Biochemist: The target is the bacterial PTS sugar transporter subunit IIB.

Target sequence: MKFQAMCSSGLGSSFLVEMNIKQALENIGLTDFEVSHSDIGGATKNDADVFIVGRDLEDATKEFTPRIVLNSIIDKEELEEKLRAFLQENGQI

Starting binder: SPSLKEEAEAYEKEAERLAKDPEKPGHMKPLVELYRLMAELYKNPEKFKNEEDAKRFLREHGKGLEGYPNLKILFMKMFREVLARQ

Computed backbone of the complex, before any changes:
Amino acid sequence: MKFQAMCSSGLGSSFLVEMNIKQALENIGLTDFEVSHSDIGGATKNDADVFIVGRDLEDATKEFTPRIVLNSIIDKEELEEKLRAFLQENGQI
Amino acid sequence: SPSLKEEAEAYEKEAERLAKDPEKPGHMKPLVELYRLMAELYKNPEKFKNEEDAKRFLREHGKGLEGYPNLKILFMKMFREVLARQ
Repeated sequence: MKFQAMCSSGLGSSFLVEMNIKQALENIGLTDFEVSHSDIGGATKNDADVFIVGRDLEDATKEFTPRIVLNSIIDKEELEEKLRAFLQENGQI
Repeated sequence: SPSLKEEAEAYEKEAERLAKDPEKPGHMKPLVELYRLMAELYKNPEKFKNEEDAKRFLREHGKGLEGYPNLKILFMKMFREVLARQ
């Protein structure tokens, strides 16, 4: 399953979210995954199986589905909880 | 591609936007501080010649990142990217 973080261009925050996704998926125990990051301007909706975005990009990413919207991109507990819920709902765990 | 100066200005602008956001002021403070440190890195790349320069800078100015080790990791990543562009 492929996960992609998307953030505003030029700031490196999508790399932060990517790193946090990898750590969360390992904590959850998922073993068959890929994680990438992209600026929103360089992304297409076929780039991943699920997109992870901050709330300030929620309107701009409405066509990138399925997606997880984070209230705080630095809150690792929020991210792990939302990833676990998504994976449970999709029968991955 | 943006220059280092243009990227520094983008970090400063985003830090200011986040600091003034009425919905995010308290819990986003560590990210605001990171972006301000990033702006200093991009404005003054000559001050960051090696890993020790960057680590010393974080010790002296990065107290607002305590409890957020991944923000320090991101700072070090961007330091390495700036260094590679020199």

Structural biologist: Every structure and outcome here is a computed prediction, and none comes from an experiment.

Biochemist: Does a binder mutant with P30V and N70D gain or lose predicted affinity?

Structural biologist: It loses a great deal. In the starting design, P30 in helix 2 rests against target I74, while N70 in helix 4 touches target M19 and hydrogen-bonds to N20 and Q23. The mutant has no reliable docked position. Aspartate lacks the amide's hydrogen-bond donor, which may matter, but either edit could be responsible.

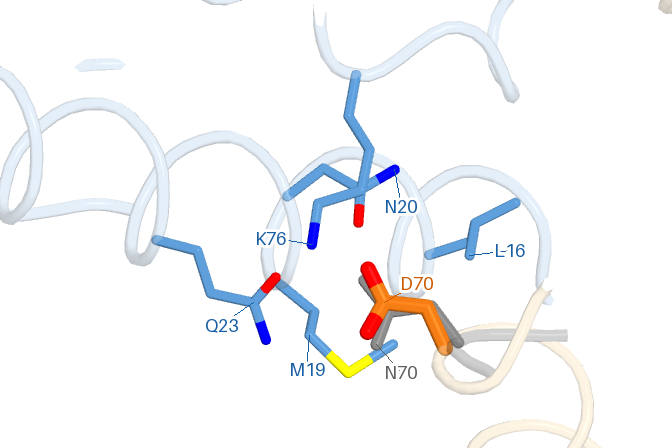
N70D overlaid on the earlier pose near target M19, N20 and Q23, with the old side chain gray, the new one orange and target residues blue. Dashes in these pictures mark polar contacts in a single prediction; the description keeps to bonds found in a majority of the models.

Biochemist: How does L31Y affect the bound state?

Structural biologist: It is predicted to be strongly destabilised. Binder L31, in helix 2, sits against target I73 and I74, and with tyrosine no credible complex emerges. I infer that a long ring with a polar tip fits this greasy patch poorly.

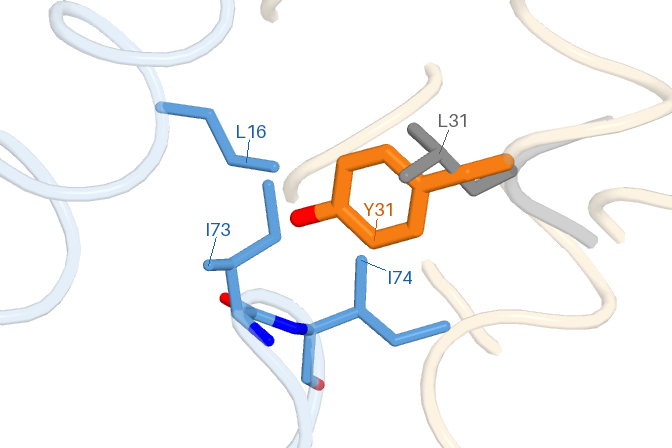
L31Y overlaid on the earlier pose, with target L16, I73 and I74.

Biochemist: Do Y11F, L31I and K77R compromise binding relative to the current lead, still the starting design?

Structural biologist: Yes, severely, in the prediction. Binder Y11, in helix 1, lies against target L11 and hydrogen-bonds to its backbone, while K77 in helix 4 leans on target F15. The edits remove a hydroxyl, shift the branching at 31 and enlarge a charged tip. They look conservative, yet together they leave the docking uncertain.

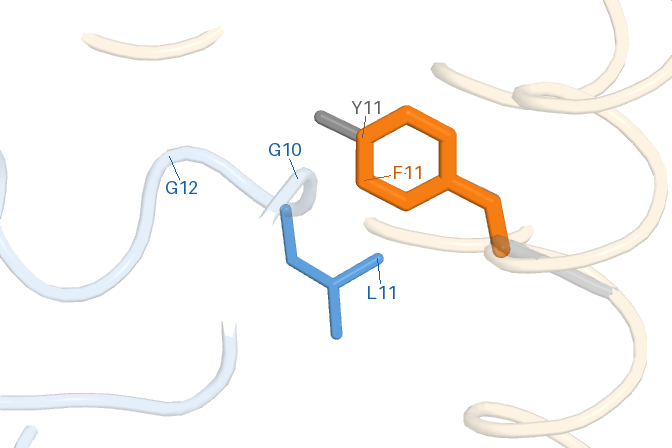
Y11F overlaid on the earlier pose, with target G10, L11 and G12.

Biochemist: Assume P30R is introduced. Is binding predicted to drop?

Structural biologist: Yes, sharply. The proline's contact with target I74 gives way to no dependable pose. A long, charged arginine probably makes a poor substitute for a compact nonpolar ring beside isoleucine.

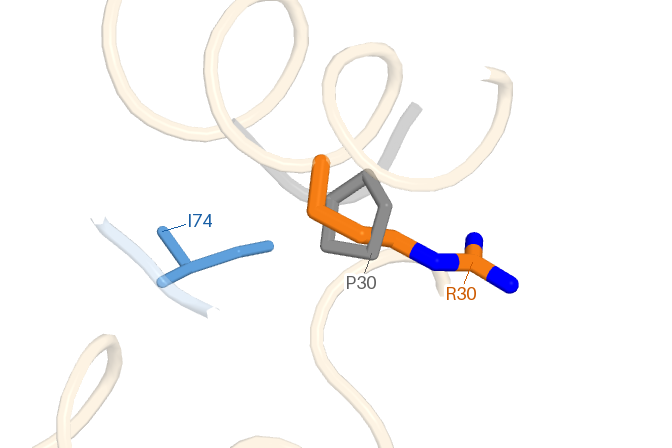
P30R beside target I74.

Biochemist: Do E14D, K24Y and L71G together gain or lose affinity?

Structural biologist: They lose heavily, as modelled. In the current lead, helix 1's E14 touches target L11, loop residue K24 grazes target D56 and N71, and helix 4's L71 meets target L16. The mutant cannot be placed reliably. Glycine removes a hydrophobic side chain and tends to loosen helices, but its share of the loss is unknown.

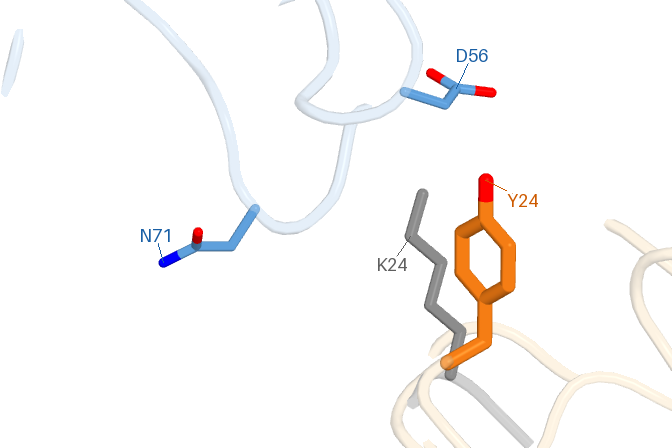
K24Y overlaid on the earlier pose, with target D56 and N71.

Biochemist: How would you characterise the impact of L71K?

Structural biologist: The computed bound state is greatly destabilised. Leucine against target L16 is a hydrophobic pairing, and with lysine no convincing arrangement appears. Losing that close fit and bringing a charge into it are both plausible costs.

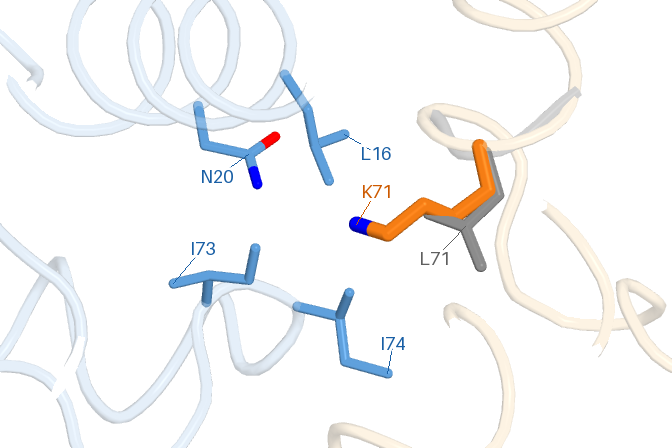
L71K overlaid on the earlier pose, with target L16, N20, I73 and I74.

Biochemist: Do N70Q and K77S compromise binding?

Structural biologist: Yes, predicted binding is far weaker, with no settled pose. Glutamine moves the amide that meets target N20 and Q23 farther out, and serine lacks the long stem that lies against target F15. Either change might explain it.

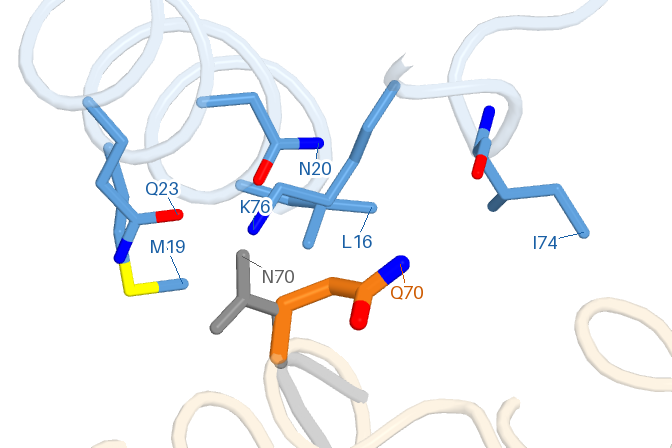
N70Q overlaid on the earlier pose, with target M19, N20 and Q23.

Biochemist: With Y11F alone, is binding predicted to drop?

Structural biologist: Yes, steeply, and the docking becomes unreliable. Phenylalanine keeps the ring and gives up only the hydroxyl, so the hydrogen bond to the backbone of target L11 is probably an important anchor.

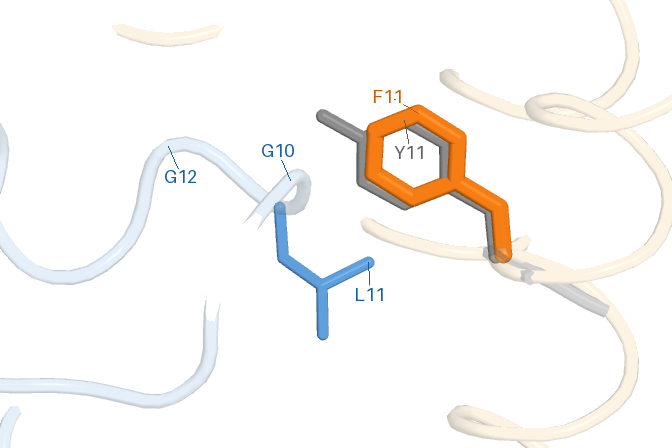
Y11F overlaid on the earlier pose, beside target G10, L11 and G12.

Biochemist: Does the mutant with Y11M, L31F and I73M gain or lose affinity?

Structural biologist: It is predicted to lose a lot. Binder I73, in helix 4, normally touches target M19, but no trustworthy complex forms here. Methionine at 11 cannot replace the hydroxyl, and phenylalanine adds bulk beside target I73 and I74. Staying hydrophobic is apparently not enough, though no single edit can be blamed.

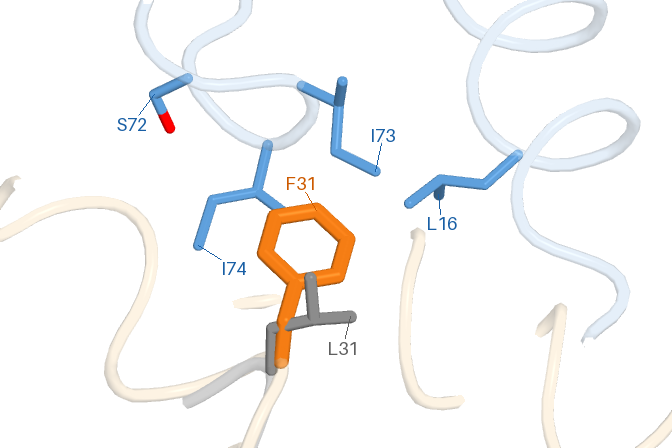
L31F overlaid on the earlier pose, with target S72, I73 and I74.

Biochemist: What do L71M and L74E do to the bound state?

Structural biologist: They destabilise it badly in the prediction, leaving no clear pose. Binder L74, in helix 4, lies over target G12, where a carboxylate would probably be costly to bury. The methionine may also fit target L16 less well than leucine does.

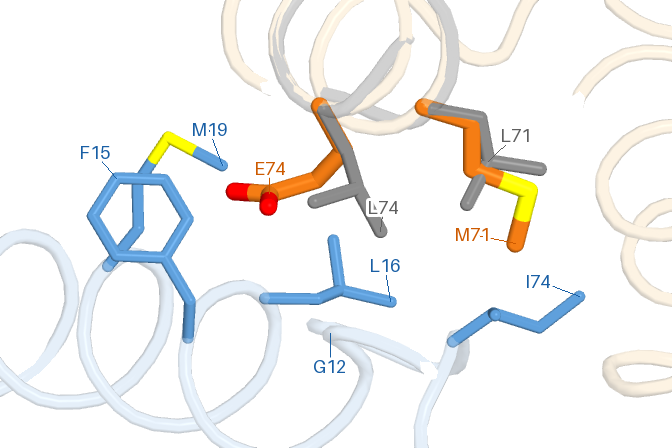
L74E and L71M overlaid on the earlier pose, with target G12, F15 and L16.

Biochemist: Do V32I, Y42F and L74M compromise binding?

Structural biologist: No, predicted binding roughly matches the current lead, which stays as it is. Binder positions 32 and 42, in helix 2, have no consistent contact with the target before or after. Methionine at 74 covers target G12 as leucine does, suggesting some latitude for nonpolar side chains there.

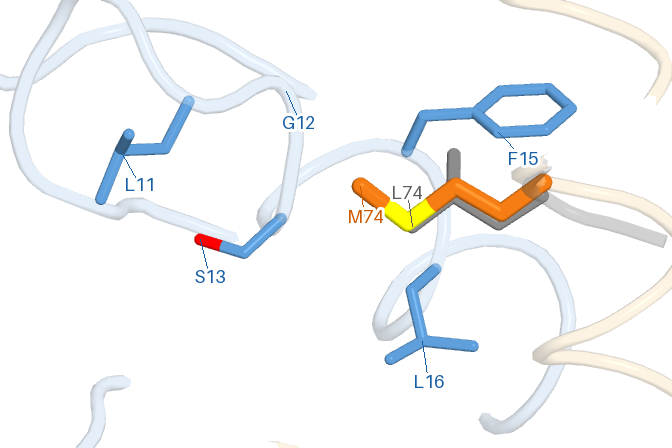
L74M with target G12, S13, F15 and L16.

Biochemist: Assume K24Y and M78K are introduced. Is binding predicted to drop?

Structural biologist: No, it is predicted to rise substantially, and this mutant becomes the current lead. Binder M78 in helix 4 has no lasting target contact, whereas K78 hydrogen-bonds to the backbone of target G10. Y24 brushes target R55 as well as D56 and N71. The new bond is an appealing explanation, but neither edit appears alone.

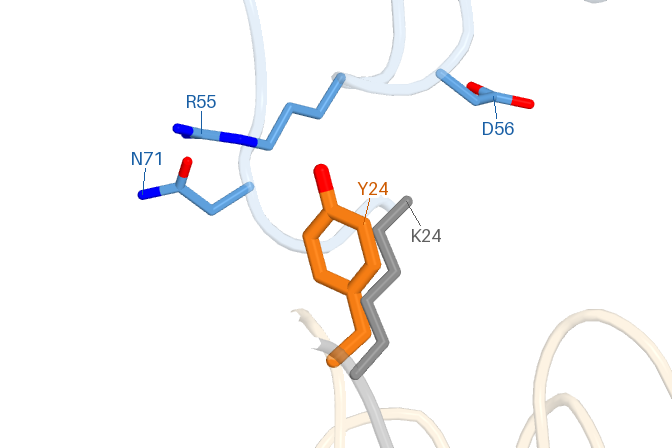
K24Y with target R55, D56 and N71.

Biochemist: On that lead, do L31T, Y35H and L71W gain or lose affinity?

Structural biologist: The modelled loss is large, with no dependable docking. Threonine offers less hydrophobic surface to target I73 and I74, histidine alters a helix 2 contact with target L11, and tryptophan may crowd target L16. Their effects cannot be separated.

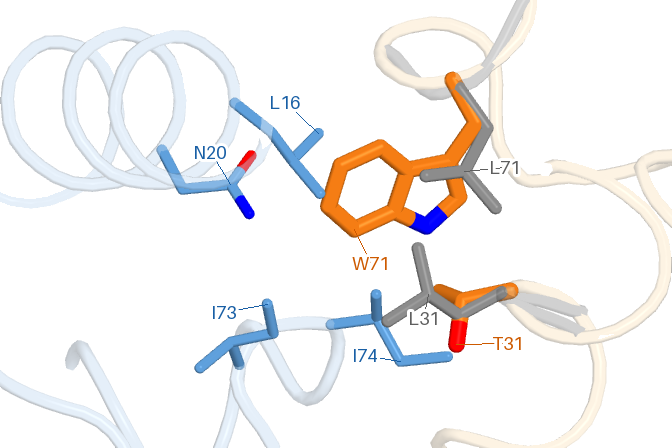
L71W and L31T overlaid on the earlier pose, with target L16, I73 and I74.

Biochemist: How does the bound state respond to Y11F, M28L and L74R?

Structural biologist: It is predicted to be far less stable, and the binder's position is unresolved. Losing the Y11 hydroxyl could suffice, as it does in the starting design. That obscures the effects of changing helix 2's M28, which touches target S72, and of putting a charge over target G12.

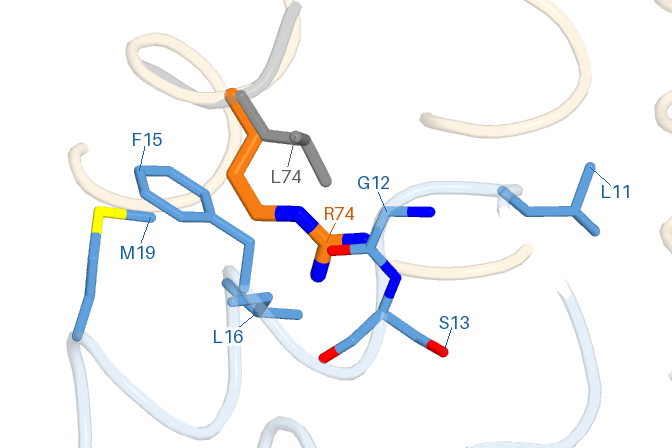
L74R overlaid on the earlier pose, with target G12, F15 and L16.

Biochemist: Do E7Q, A10L and M28W compromise binding relative to the current lead?

Structural biologist: No, they are a predicted improvement, and all are carried forward. In helix 1, Q7 hydrogen-bonds to the backbone of target G10, where E7 has no regular contact. L10 settles against target G10 and L11, while alanine only skims L11. W28 keeps target S72 and reaches I74.

Meanwhile, binder R17 loses its salt bridge to target D56, and binder Y35 and Y68 lose touch with target L11 and I74, respectively. The gains apparently outweigh this, with the credit belonging to the edits as a set.

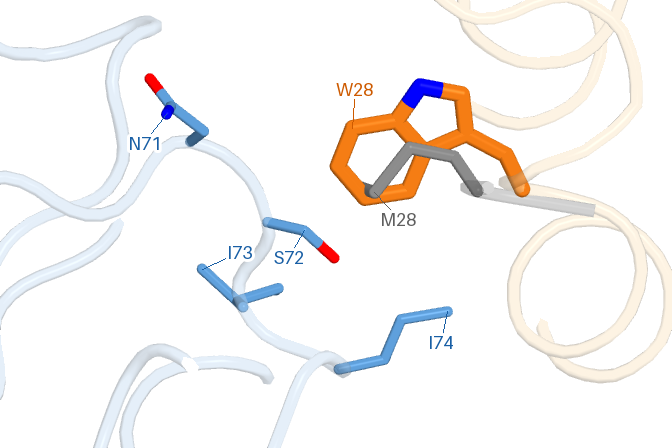
M28W with target N71, S72, I73 and I74.

Biochemist: If E14W and H27Q go in, is binding predicted to drop?

Structural biologist: Yes, drastically, and no firm pose remains. Binder E14 touches target L11, and H27 in helix 2 lies against and hydrogen-bonds to target S72. Tryptophan removes a like charge near target D56, but its bulk or the loss of histidine may cost more.

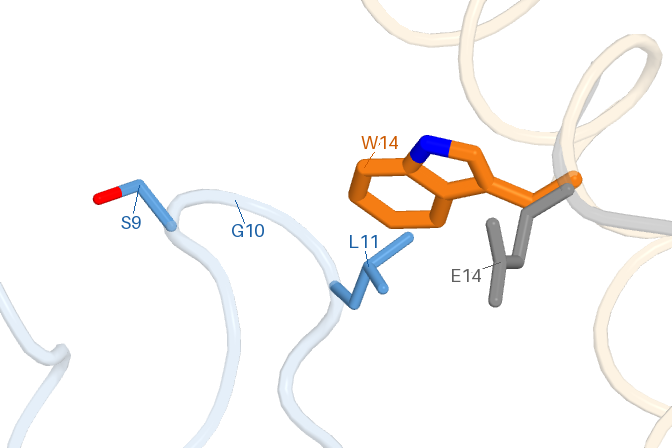
E14W overlaid on the earlier pose, with target S9, G10 and L11.

Biochemist: Does a mutant with L10M, Y11N and Y24N gain or lose affinity?

Structural biologist: It loses much of its predicted affinity, although it still docks. M10 keeps target G10 but lets go of L11. N11 only skims both, without tyrosine's backbone hydrogen bond. In the current lead, Y24 hydrogen-bonds to target R55 and rests on R55 and N71, while N24 holds neither. Binder Q7 also loses its bond to G10. Binder I73 picks up target F15, which evidently cannot compensate.

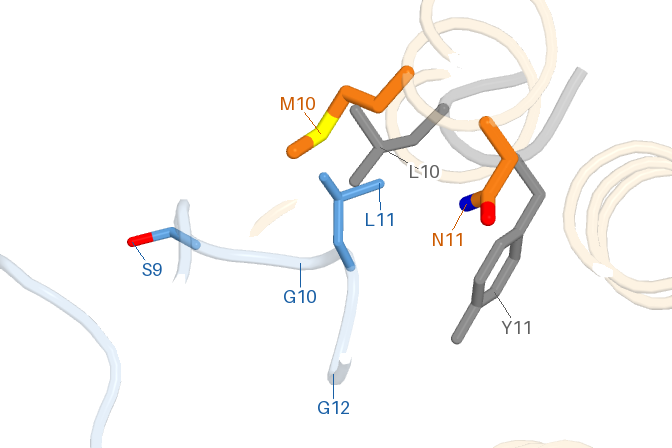
L10M and Y11N with target S9, G10, L11 and G12.

Biochemist: How would you characterise the impact of L74F?

Structural biologist: The predicted bound state is stabilised, making this the current lead. Leucine covers target G12, while phenylalanine extends across S13, F15 and L16 too. Glycine has no side chain, which probably leaves room for a broad ring. Binder I73 also gains target F15, though W28 loses target I74.

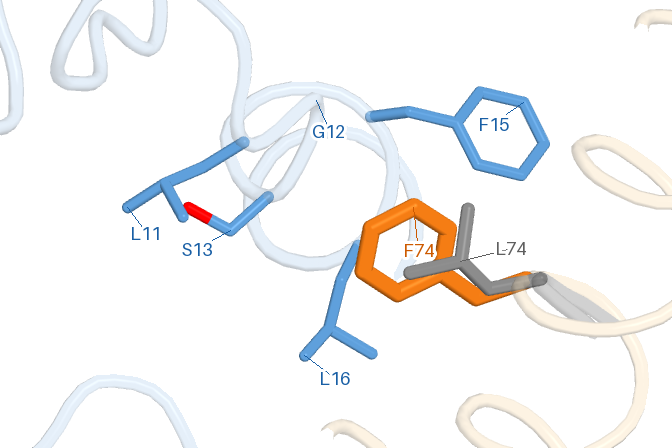
L74F with target G12, S13, F15 and L16.

Biochemist: Does Q7I compromise binding?

Structural biologist: Yes, by a wide predicted margin. Isoleucine cannot make glutamine's hydrogen bond to the backbone of target G10 and finds no stable contact instead. Binder I73 also slips off target F15. This suggests the amide helps hold the binder in place.

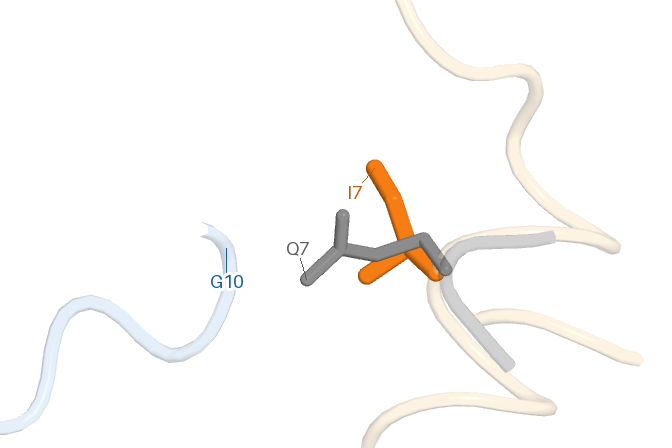
Q7I beside target G10.

Biochemist: Which design is best overall?

Structural biologist: The one with E7Q, A10L, K24Y, M28W, L74F and M78K. It is predicted to bind far better than the start, with a confidently modelled interface.

Final binder: SPSLKEQAELYEKEAERLAKDPEYPGHWKPLVELYRLMAELYKNPEKFKNEEDAKRFLREHGKGLEGYPNLKIFFMKKFREVLARQ

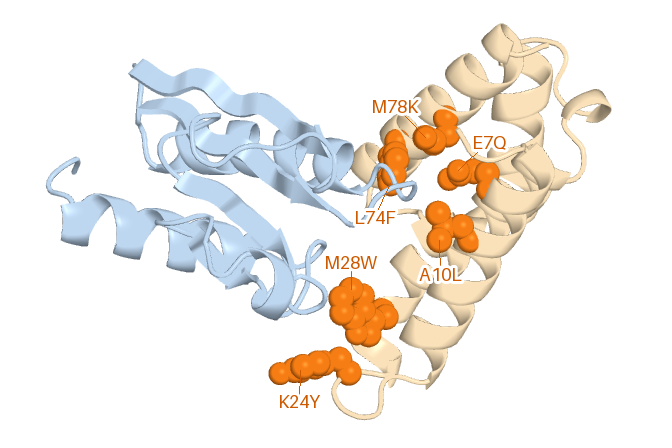
The final complex, with the target pale blue, the binder pale orange and side chains that differ from the start as orange spheres.

Biochemist: What does this target want from a binder?

Structural biologist: The predictions favor hydrogen bonds to the backbone of target G10 and L11, from binder Q7 and Y11, with L10 alongside. They also favor nonpolar cover: F74 over target G12, S13, F15 and L16, L71 on target L16, and compact P30 and L31 at the target's I73 and I74 patch. Single edits support the choices at 7, 11, 30, 31, 71 and 74.

Less directly supported are binder N70's amide at target N20 and Q23, H27 and W28 at target S72, Y24 at target N71, and I73 and K77 at target F15. Binder D21 and E23 form salt bridges with target R55, while K78's bond to G10 is not seen in the final interface.

The predictions disfavor removing the hydrogen-bonding groups at 7 or 11, putting long charged side chains at 30 or 71, and placing tyrosine at 31. Charges at 74 are suspect too, though they appear only alongside other edits.